The target is cytidine deaminase from Parachela: MSTALDLALLRVSEPEVRQLLQACQEVKKRAYSVYSNFRVGAALITERDRHIITGCNVENASYGLTVCAERAAICQAVSRGYREFSCIAVTSDVQGVYCTPCGACRQFIAEFSPEGYVLLVQPGLSEDEYLKGKGAQIVAVSSLLPSGFTPADLHLPKHKEQDVTETIQL

The starting design is a 75-residue minibinder: SGEFEQLAEAIARQYPGDEELHEAVQRIADLAEEGRPEEALEALEEAVESIDPEDEQLVLYMAYFRYMIIMYYFQ

In silico complex, binder last:
């Protein structure tokens, strides 16, 4: 059973979610996945300026050095001065199941968006089908880490969303 | 964690009658859930040798299994 995607929950407009759907599927094609043979693409949209920032899995012969798509996207966002995003979309090549973030990626997402949502996307459907909830599913970050470790567990102040606005001169 | 068991169950549901496959994916999942990722990868590669390489969906499921083991236990 599918239901239309709750765009208000994701804090995105329809044009923005269409961009996220397109971007995660396009960046997936760039994955360096020679060890698993499994491509994953991720796209997030920053809270400020509404930038689409993408990442794909970059694997390594030393498996512990592998970077998942979600983490690659978040690292790029932080490097560009954005520490908050409305939503992160994640896609893969497999149909019939949803590719959920792995444990390390769940923890990484929860660092920046513990009360946020992930949009899981199967391949091979149209944007209109995804918007109707076919092959696309919203998952709360909190449900991915029911026993996970968060900044709140350390009693630290919640991360502020003070983006870095300084321009880097070359 | 349970995600490996869930994947094995999803594969078994999509191939209902392939008892050899069910046993293979269950063994991979058991090893992964027990925190034995090198043995799980070995079992997975053995299973891949026995599947039909033209069954693109099954090949992708096995690739996803490999991806999960790598991302869960070598990170």
């Amino acid at each position: 059973m599918s239901t239309a995607l709750d765009l208000a929950l994701l804090r995105v407009s329809e044009p923005e979610v269409r961009q996220l759907l397109q971007a995660c599927q396009e960046v997936k094609k760039r994955a360096y996945s020679v060890y698993s043979n499994f491509r994953v693409g991720a796209a997030l949209i920053t809270e400020r300026d509404r930038h689409i920032i993408t990442g794909c899995n970059v694997e390594n012969a030393s498996y512990g050095l592998t970077v998942c798509a979600e983490r690659a996207a978040i690292c790029q966002a932080v490097s560009r001065g954005y520490r908050e995003f409305s939503c992160i979309a994640v896609t893969s090549d497999v149909q019939g199941v949803y590719c959920t973030p792995c444990g390390a990626c769940r923890q990484f997402i929860a660092e920046f968006s513990p009360e946020g949502y992930v949009l899981l996307v199967q391949p091979g459907l149209s944007e209109d089908e995804y918007l109707k909830g076919k092959g696309a599913q919203i998952v709360a970050v909190s449900s991915l880490l029911p026993s996970g470790f968060t900044p709140a567990d350390l009693h630290l102040p919640k991360h502020k969303e003070q983006d870095v606005t300084e321009t880097i001169q070359l | 964690s349970g995600e490996f068991e869930q994947l094995a169950e999803a594969i078994a549901r999509q191939y209902p009658g392939d008892e050899e496959l069910h046993e293979a994916v269950q063994r991979i999942a058991d090893l992964a859930e027990e925190g034995r990722p090198e043995e799980a990868l070995e079992a997975l590669e053995e299973a891949v040798e026995s599947i039909d390489p033209e069954d693109e969906q099954l090949v992708l499921y096995m690739a996803y299994f490999r991806y999960m083991i790598i991302m869960y236990y070598f990170q």

The site consists mostly of target loops, including Tyr35 to Phe38 and Asp93 to Cys102, together with strand residue Val40 and helical residues such as Tyr63, Arg71 and Arg106. The binder meets it mainly through helix 4 and the short tail that follows. All structures and binding effects described here are computed, and none has been measured. Each design is made from, and compared with, the working design, meaning the best one so far.

## Design 1

F74Y edits the binder's tail, where Phe74 rests against target Tyr63 and forms a backbone hydrogen bond with target Gly64. Predicted affinity is essentially unchanged, and the edit is dropped. Tyrosine keeps both contacts, and its hydroxyl appears to add nothing.

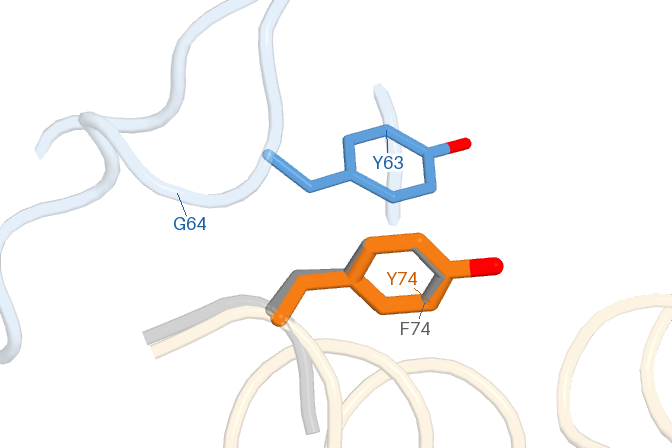
F74Y beside target Tyr63 and Gly64, with the old side chain gray, the new one orange and target residues blue. In every panel, a dashed line is a polar contact in that particular model; some don't hold up in repeat predictions, and the text doesn't count them.

## Design 2

I70L replaces a helix 4 isoleucine lying against target Ser36 and Tyr63. The modelled interaction holds steady, so Ile70 stays. Leucine also reaches target Tyr35, while binder Met71 loses target Cys68. Either branched side chain seems to suit this surface.

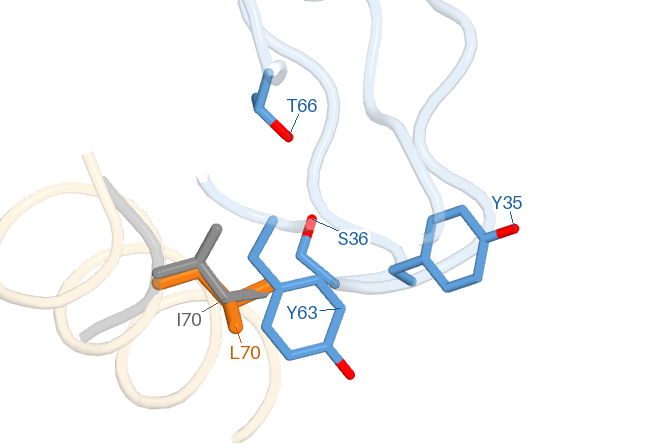
I70L with target Tyr35, Ser36, Tyr63 and Thr66.

## Design 3

Y67F, F74Y and Q75S come together. In helix 4, Tyr67 contacts target Ser36, Phe38 and Val40. In the tail, Phe74 meets target Tyr63 and Gly64, while Gln75 touches target Ala104 and hydrogen-bonds to target Arg71 and the Thr66 backbone.

Predicted affinity is lower, and the edits are discarded. Both rings keep their partners, but serine is apparently too short for glutamine's hydrogen bonds. Since F74Y alone is neutral, Q75S or Y67F is the likelier cause.

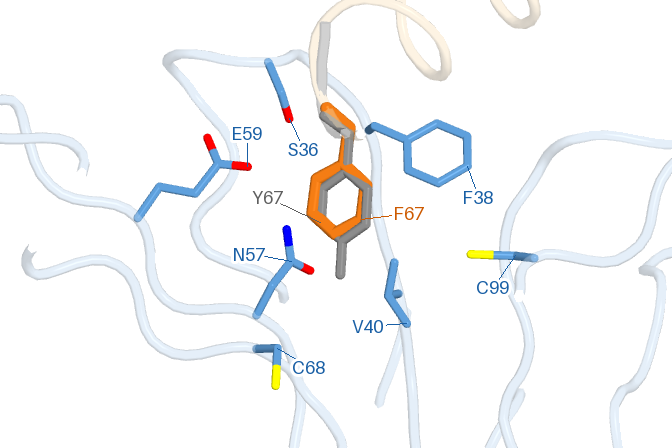
Y67F with target Ser36, Phe38, Val40 and nearby residues.

## Design 4

A63E and Y64S alter neighbors in helix 4. Ala63 touches target Asn37 and Phe38, and Tyr64 lies among target Phe38, Val97 and Cys99.

The modelled interaction gets much weaker, and neither edit is kept. Glu63 retains alanine's partners, but Ser64 reaches only Phe38. Losing a large ring from this nonpolar patch is a plausible cause, though the new charge may contribute.

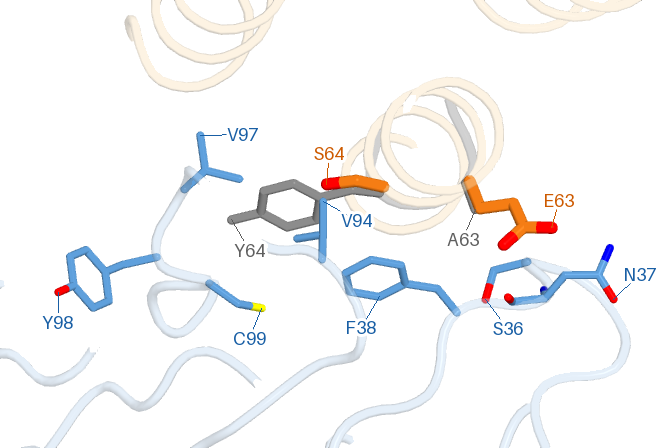
Y64S and A63E with target Asn37, Phe38, Val97 and Cys99.

## Design 5

M71A shortens a helix 4 methionine that touches target Thr66, Cys68 and Cys102. Predicted affinity stays about level, and Met71 remains. Alanine holds only Cys102, and binder Tyr67 loses target Ser36, so methionine's wider reach seems to contribute little.

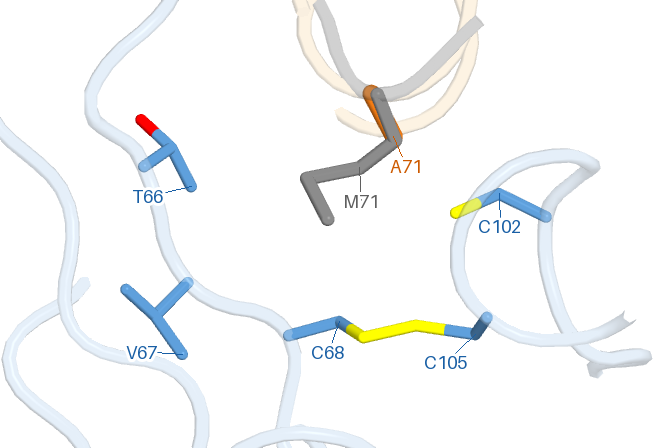
M71A with target Thr66, Cys68 and Cys102.

## Design 6

This design combines E3T, L41I and Y67A. Glu3 in helix 1 forms a salt bridge with target Arg106, Leu41 in helix 3 grazes target Tyr63, and Tyr67 covers target Ser36, Phe38 and Val40.

Predicted affinity is far lower, and the set is rejected. The binder cannot be placed reliably, so its new contacts are unknown. Removing both a charge pair and a central ring could account for the loss.

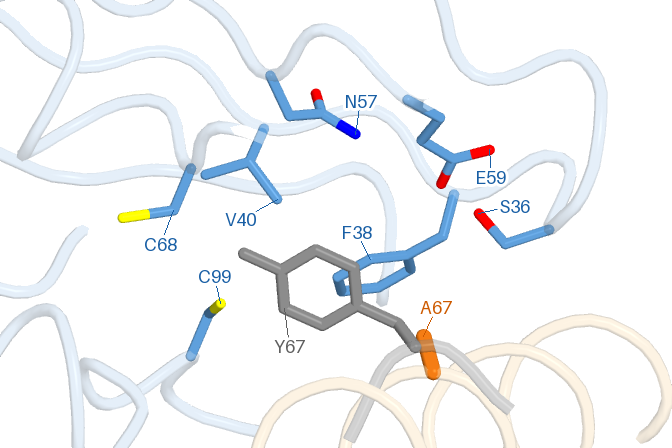
Y67A with target Ser36, Phe38, Val40 and nearby residues.

## Design 7

A63F puts a ring in place of the alanine beside target Asn37 and Phe38. The modelled interaction is no stronger or weaker, and the edit is set aside. Phenylalanine meets the same residues, while binder Arg66 loses its hydrogen bond to the target Ser36 backbone. Bulk appears tolerated but unrewarded.

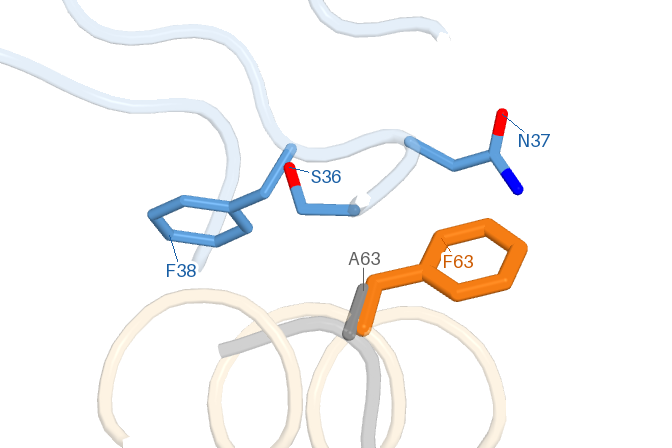
A63F with target Ser36, Asn37 and Phe38.

## Design 8

E3M and Y67F replace the glutamate paired with target Arg106 and the tyrosine against target Ser36, Phe38 and Val40. The modelled interaction gets weaker, leaving the working design unchanged.

Met3 finds no lasting partner, whereas Phe67 keeps the ring contacts. Binder Tyr72 loses target Cys102, and binder Gln75 gains a hydrogen bond to the target Tyr63 backbone. The missing salt bridge is a likely cost, but the lost hydroxyl may also matter.

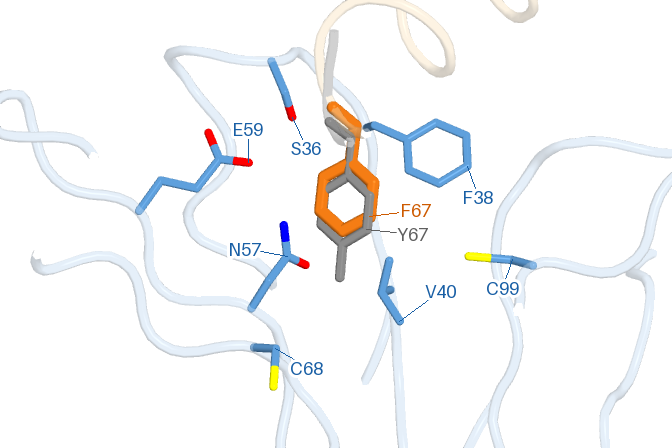
Y67F with target Ser36, Phe38, Val40, Asn57 and Glu59.

## Design 9

Y64R and Y67F change two helix 4 tyrosines that share target Phe38. Tyr64 also touches target Val97 and Cys99, and Tyr67 touches target Ser36 and Val40.

Predicted affinity falls sharply, and both tyrosines stay. Arg64 hydrogen-bonds to the target Tyr98 backbone but loses Val97. Phe67 adds target Asn57, and binder Ile70 loses target Ser36. Like serine, arginine probably covers the nonpolar patch poorly, although its effect is not isolated.

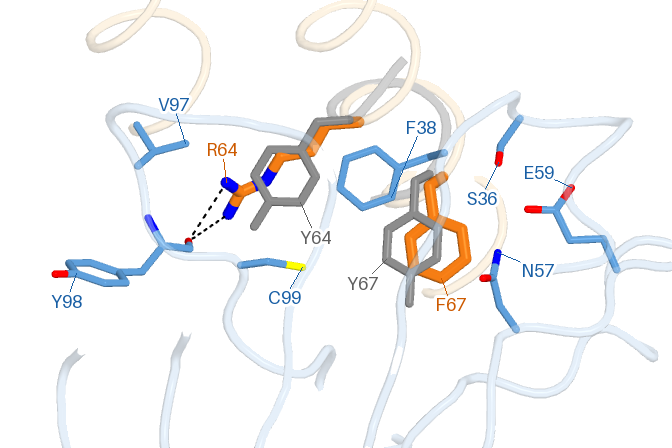
Y67F and Y64R with target Ser36, Phe38, Val97, Tyr98 and Cys99.

## Design 10

Y67L and I70F edit successive turns of helix 4, where Tyr67 meets target Ser36, Phe38 and Val40, and Ile70 meets target Ser36 and Tyr63.

The result is a much weaker modelled interaction, and both edits are dropped. Leu67 misses Val40, and Phe70 misses Ser36. Binder Tyr64, Arg66 and Gln75 also lose contacts, suggesting that the new shapes unsettle the whole helix face.

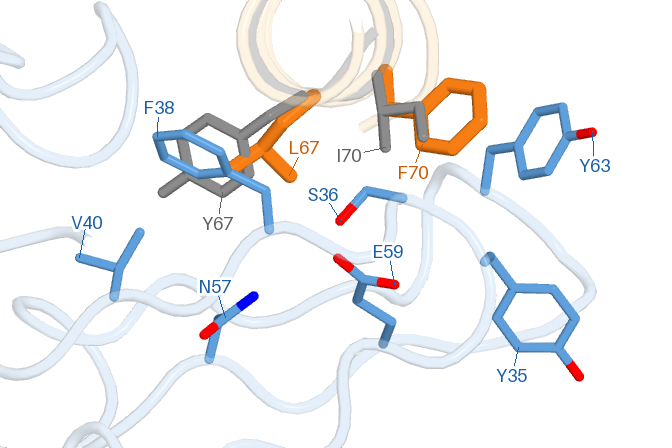
Y67L and I70F with target Ser36, Phe38, Val40 and Tyr63.

## Design 11

A63N and Y72W both lie in helix 4. Ala63 sits against target Asn37 and Phe38, and Tyr72 against target Cys102.

The modelled interaction gets stronger, and this becomes the working design. Asn63 keeps alanine's contacts and adds a hydrogen bond to the Asn37 backbone. The broader Trp72 ring spans target Cys102, Gly103 and Arg106. Either addition could explain the gain.

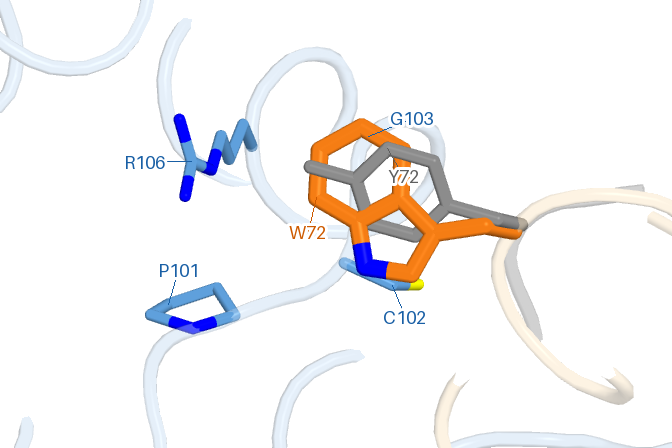
Y72W with target Pro101, Cys102, Gly103 and Arg106.

## Design 12

The edits are Q14M, R66I and F74L. Gln14 in helix 1 brushes target Gly96, Arg66 in helix 4 touches target Ser36 and hydrogen-bonds to its backbone, and Phe74 meets target Tyr63 and Gly64.

Predicted affinity is lower, so none carries forward. Met14 settles against Gly96 and Leu74 keeps its partners, but Ile66 cannot make arginine's hydrogen bond. That bond also vanishes harmlessly in design 7, so other losses may matter: binder Tyr67 leaves target Ser36, and binder Gln75 loses its bond to target Thr66.

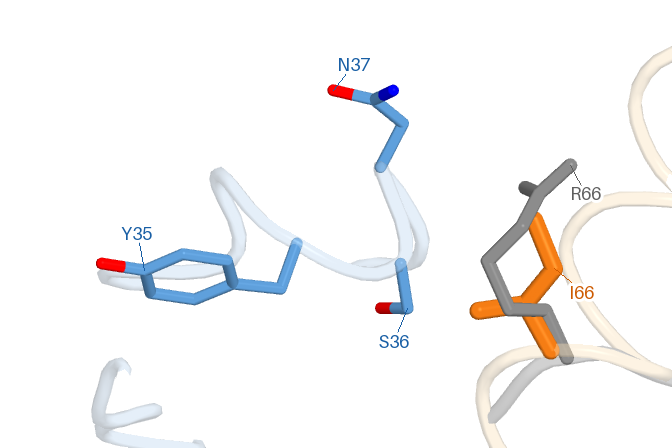
R66I with target Tyr35, Ser36 and Asn37.

## Design 13

L60T replaces a helix 4 leucine that touches target Asp93. Predicted affinity is higher, and Thr60 enters the working design. Threonine contacts both Asp93 and target Val94, and binder Tyr64 now reaches Val94 too. A compact, partly polar side chain may suit the aspartate while letting the helix sit closer.

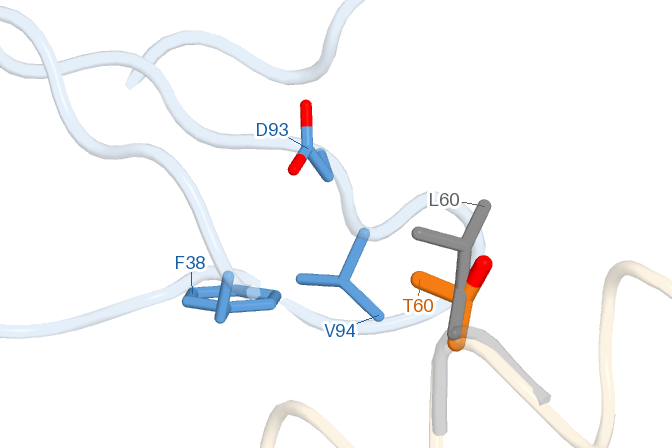
L60T with target Phe38, Asp93 and Val94.

## Design 14

Q14N in helix 1, E46R in helix 3 and I51V in a loop change residues with no lasting target contact. Predicted affinity hardly moves, and the edits are not adopted. The replacements also stay clear of the target. Binder Gln57 loses its hydrogen bond to target Gln95, and binder Tyr61 loses target Val97, without evident cost.

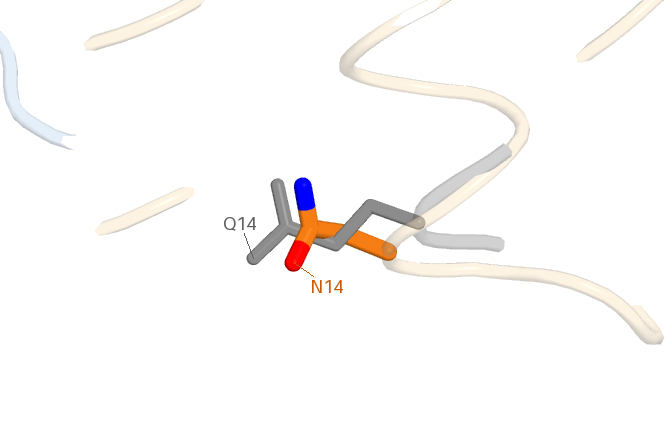
Q14N, with no target residue close enough to draw.

## Design 15

I11V trims a helix 1 residue that makes no stable target contact. The modelled interaction is about the same, so Ile11 stays. Valine likewise has no target partner, which probably explains the indifference, although binder Gln75 slips from target Ala104.

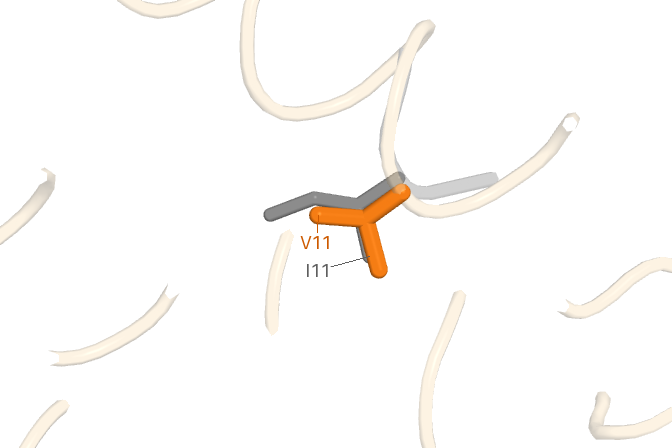
I11V, with no target residue near enough to show.

## Design 16

A10S and I70V are paired. Ala10 in helix 1 skims target Val97, while Ile70 now touches target Tyr35, Ser36 and Tyr63.

The modelled interaction gets weaker, and the pair is discarded. Ser10 remains marginal, and Val70 retains only Tyr63. Binder Gln57 and Gln75 also lose contacts. Given that leucine is tolerated at 70, valine may simply be too short.

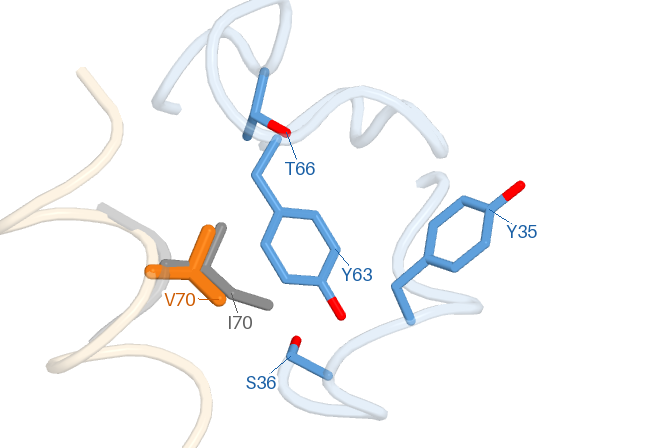
I70V with target Tyr35, Ser36, Tyr63 and Thr66.

## Design 17

L41V, T60S and I70A each shrink a side chain. Leu41 grazes target Tyr63, Thr60 meets target Asp93 and Val94, and Ile70 spans target Tyr35, Ser36 and Tyr63.

Predicted affinity is much lower, and the working design stands. Val41 leaves the target, Ser60 makes only glancing contacts, and Ala70 keeps just Tyr63. Binder Tyr61, Tyr67 and Gln75 lose contacts as well. Reduced packing at several points is the likely cause.

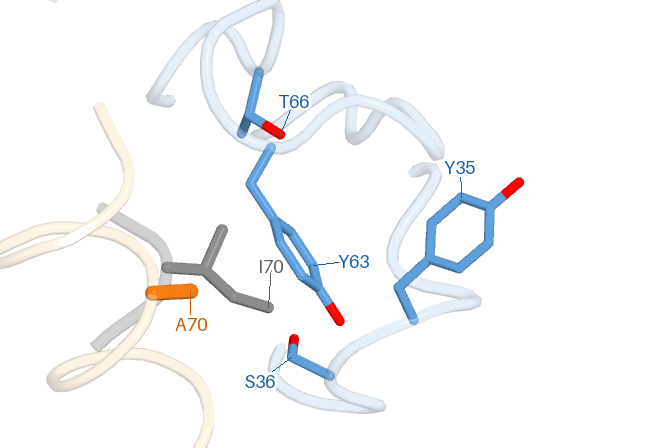
I70A with target Tyr35, Ser36, Tyr63 and Thr66.

## Design 18

This design combines A10V, E20A and Y73G. Ala10 lightly touches target Val97, while Glu20 in helix 2 and Tyr73 in helix 4 have no persistent target partner.

The modelled interaction gets stronger, and all three edits are kept. Val10 makes firm nonpolar contact with Val97, while Ala20 and Gly73 remain off the target. Binder Tyr61 loses target Val97, Phe74 its bond to target Gly64, and Gln75 its contact with target Ala104. Valine offers a plausible explanation, but the other edits could act indirectly.

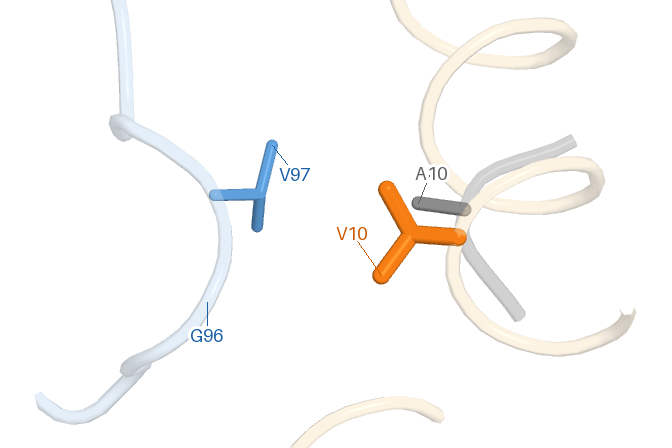
A10V with target Gly96 and Val97.

## What the predictions favor

Design 18 is the best overall, carrying A10V, E20A, L60T, A63N, Y72W and Y73G. Its interface is modelled with confidence, and its predicted affinity is far higher than at the start.

Its sequence is: SGEFEQLAEVIARQYPGDEALHEAVQRIADLAEEGRPEEALEALEEAVESIDPEDEQLVTYMNYFRYMIIMWGFQ

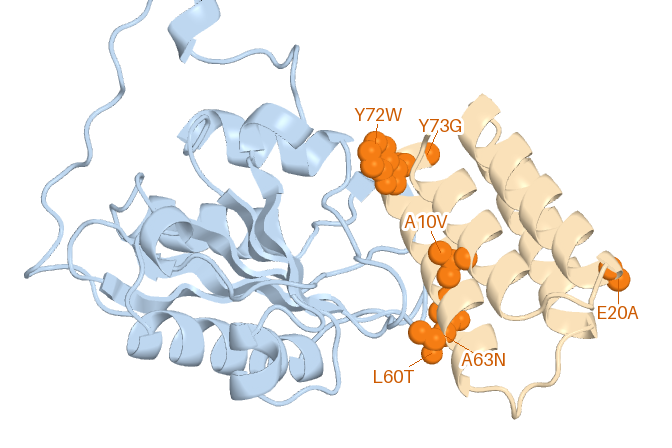
The final complex, with the target pale blue, the binder pale orange and side chains that differ from the start as orange spheres.

The predictions favor a helix 4 face with tyrosines at binder positions 64 and 67 around target Phe38, isoleucine or leucine at 70 against target Ser36 and Tyr63, and threonine at 60 beside target Asp93 and Val94. Asparagine at 63, tryptophan at 72 and valine at 10 are favored as parts of combined edits. Glu3, Arg66 and Gln75 appear worth keeping for their polar contacts with target Arg106, Ser36, Thr66 and Arg71.

Binder position 71 tolerates alanine, and 74 takes phenylalanine or tyrosine. The edits to avoid, all judged in combinations, are those that replace either central tyrosine, shorten position 70 or put a ring there, reduce position 60 to serine, or remove the salt bridge from Glu3.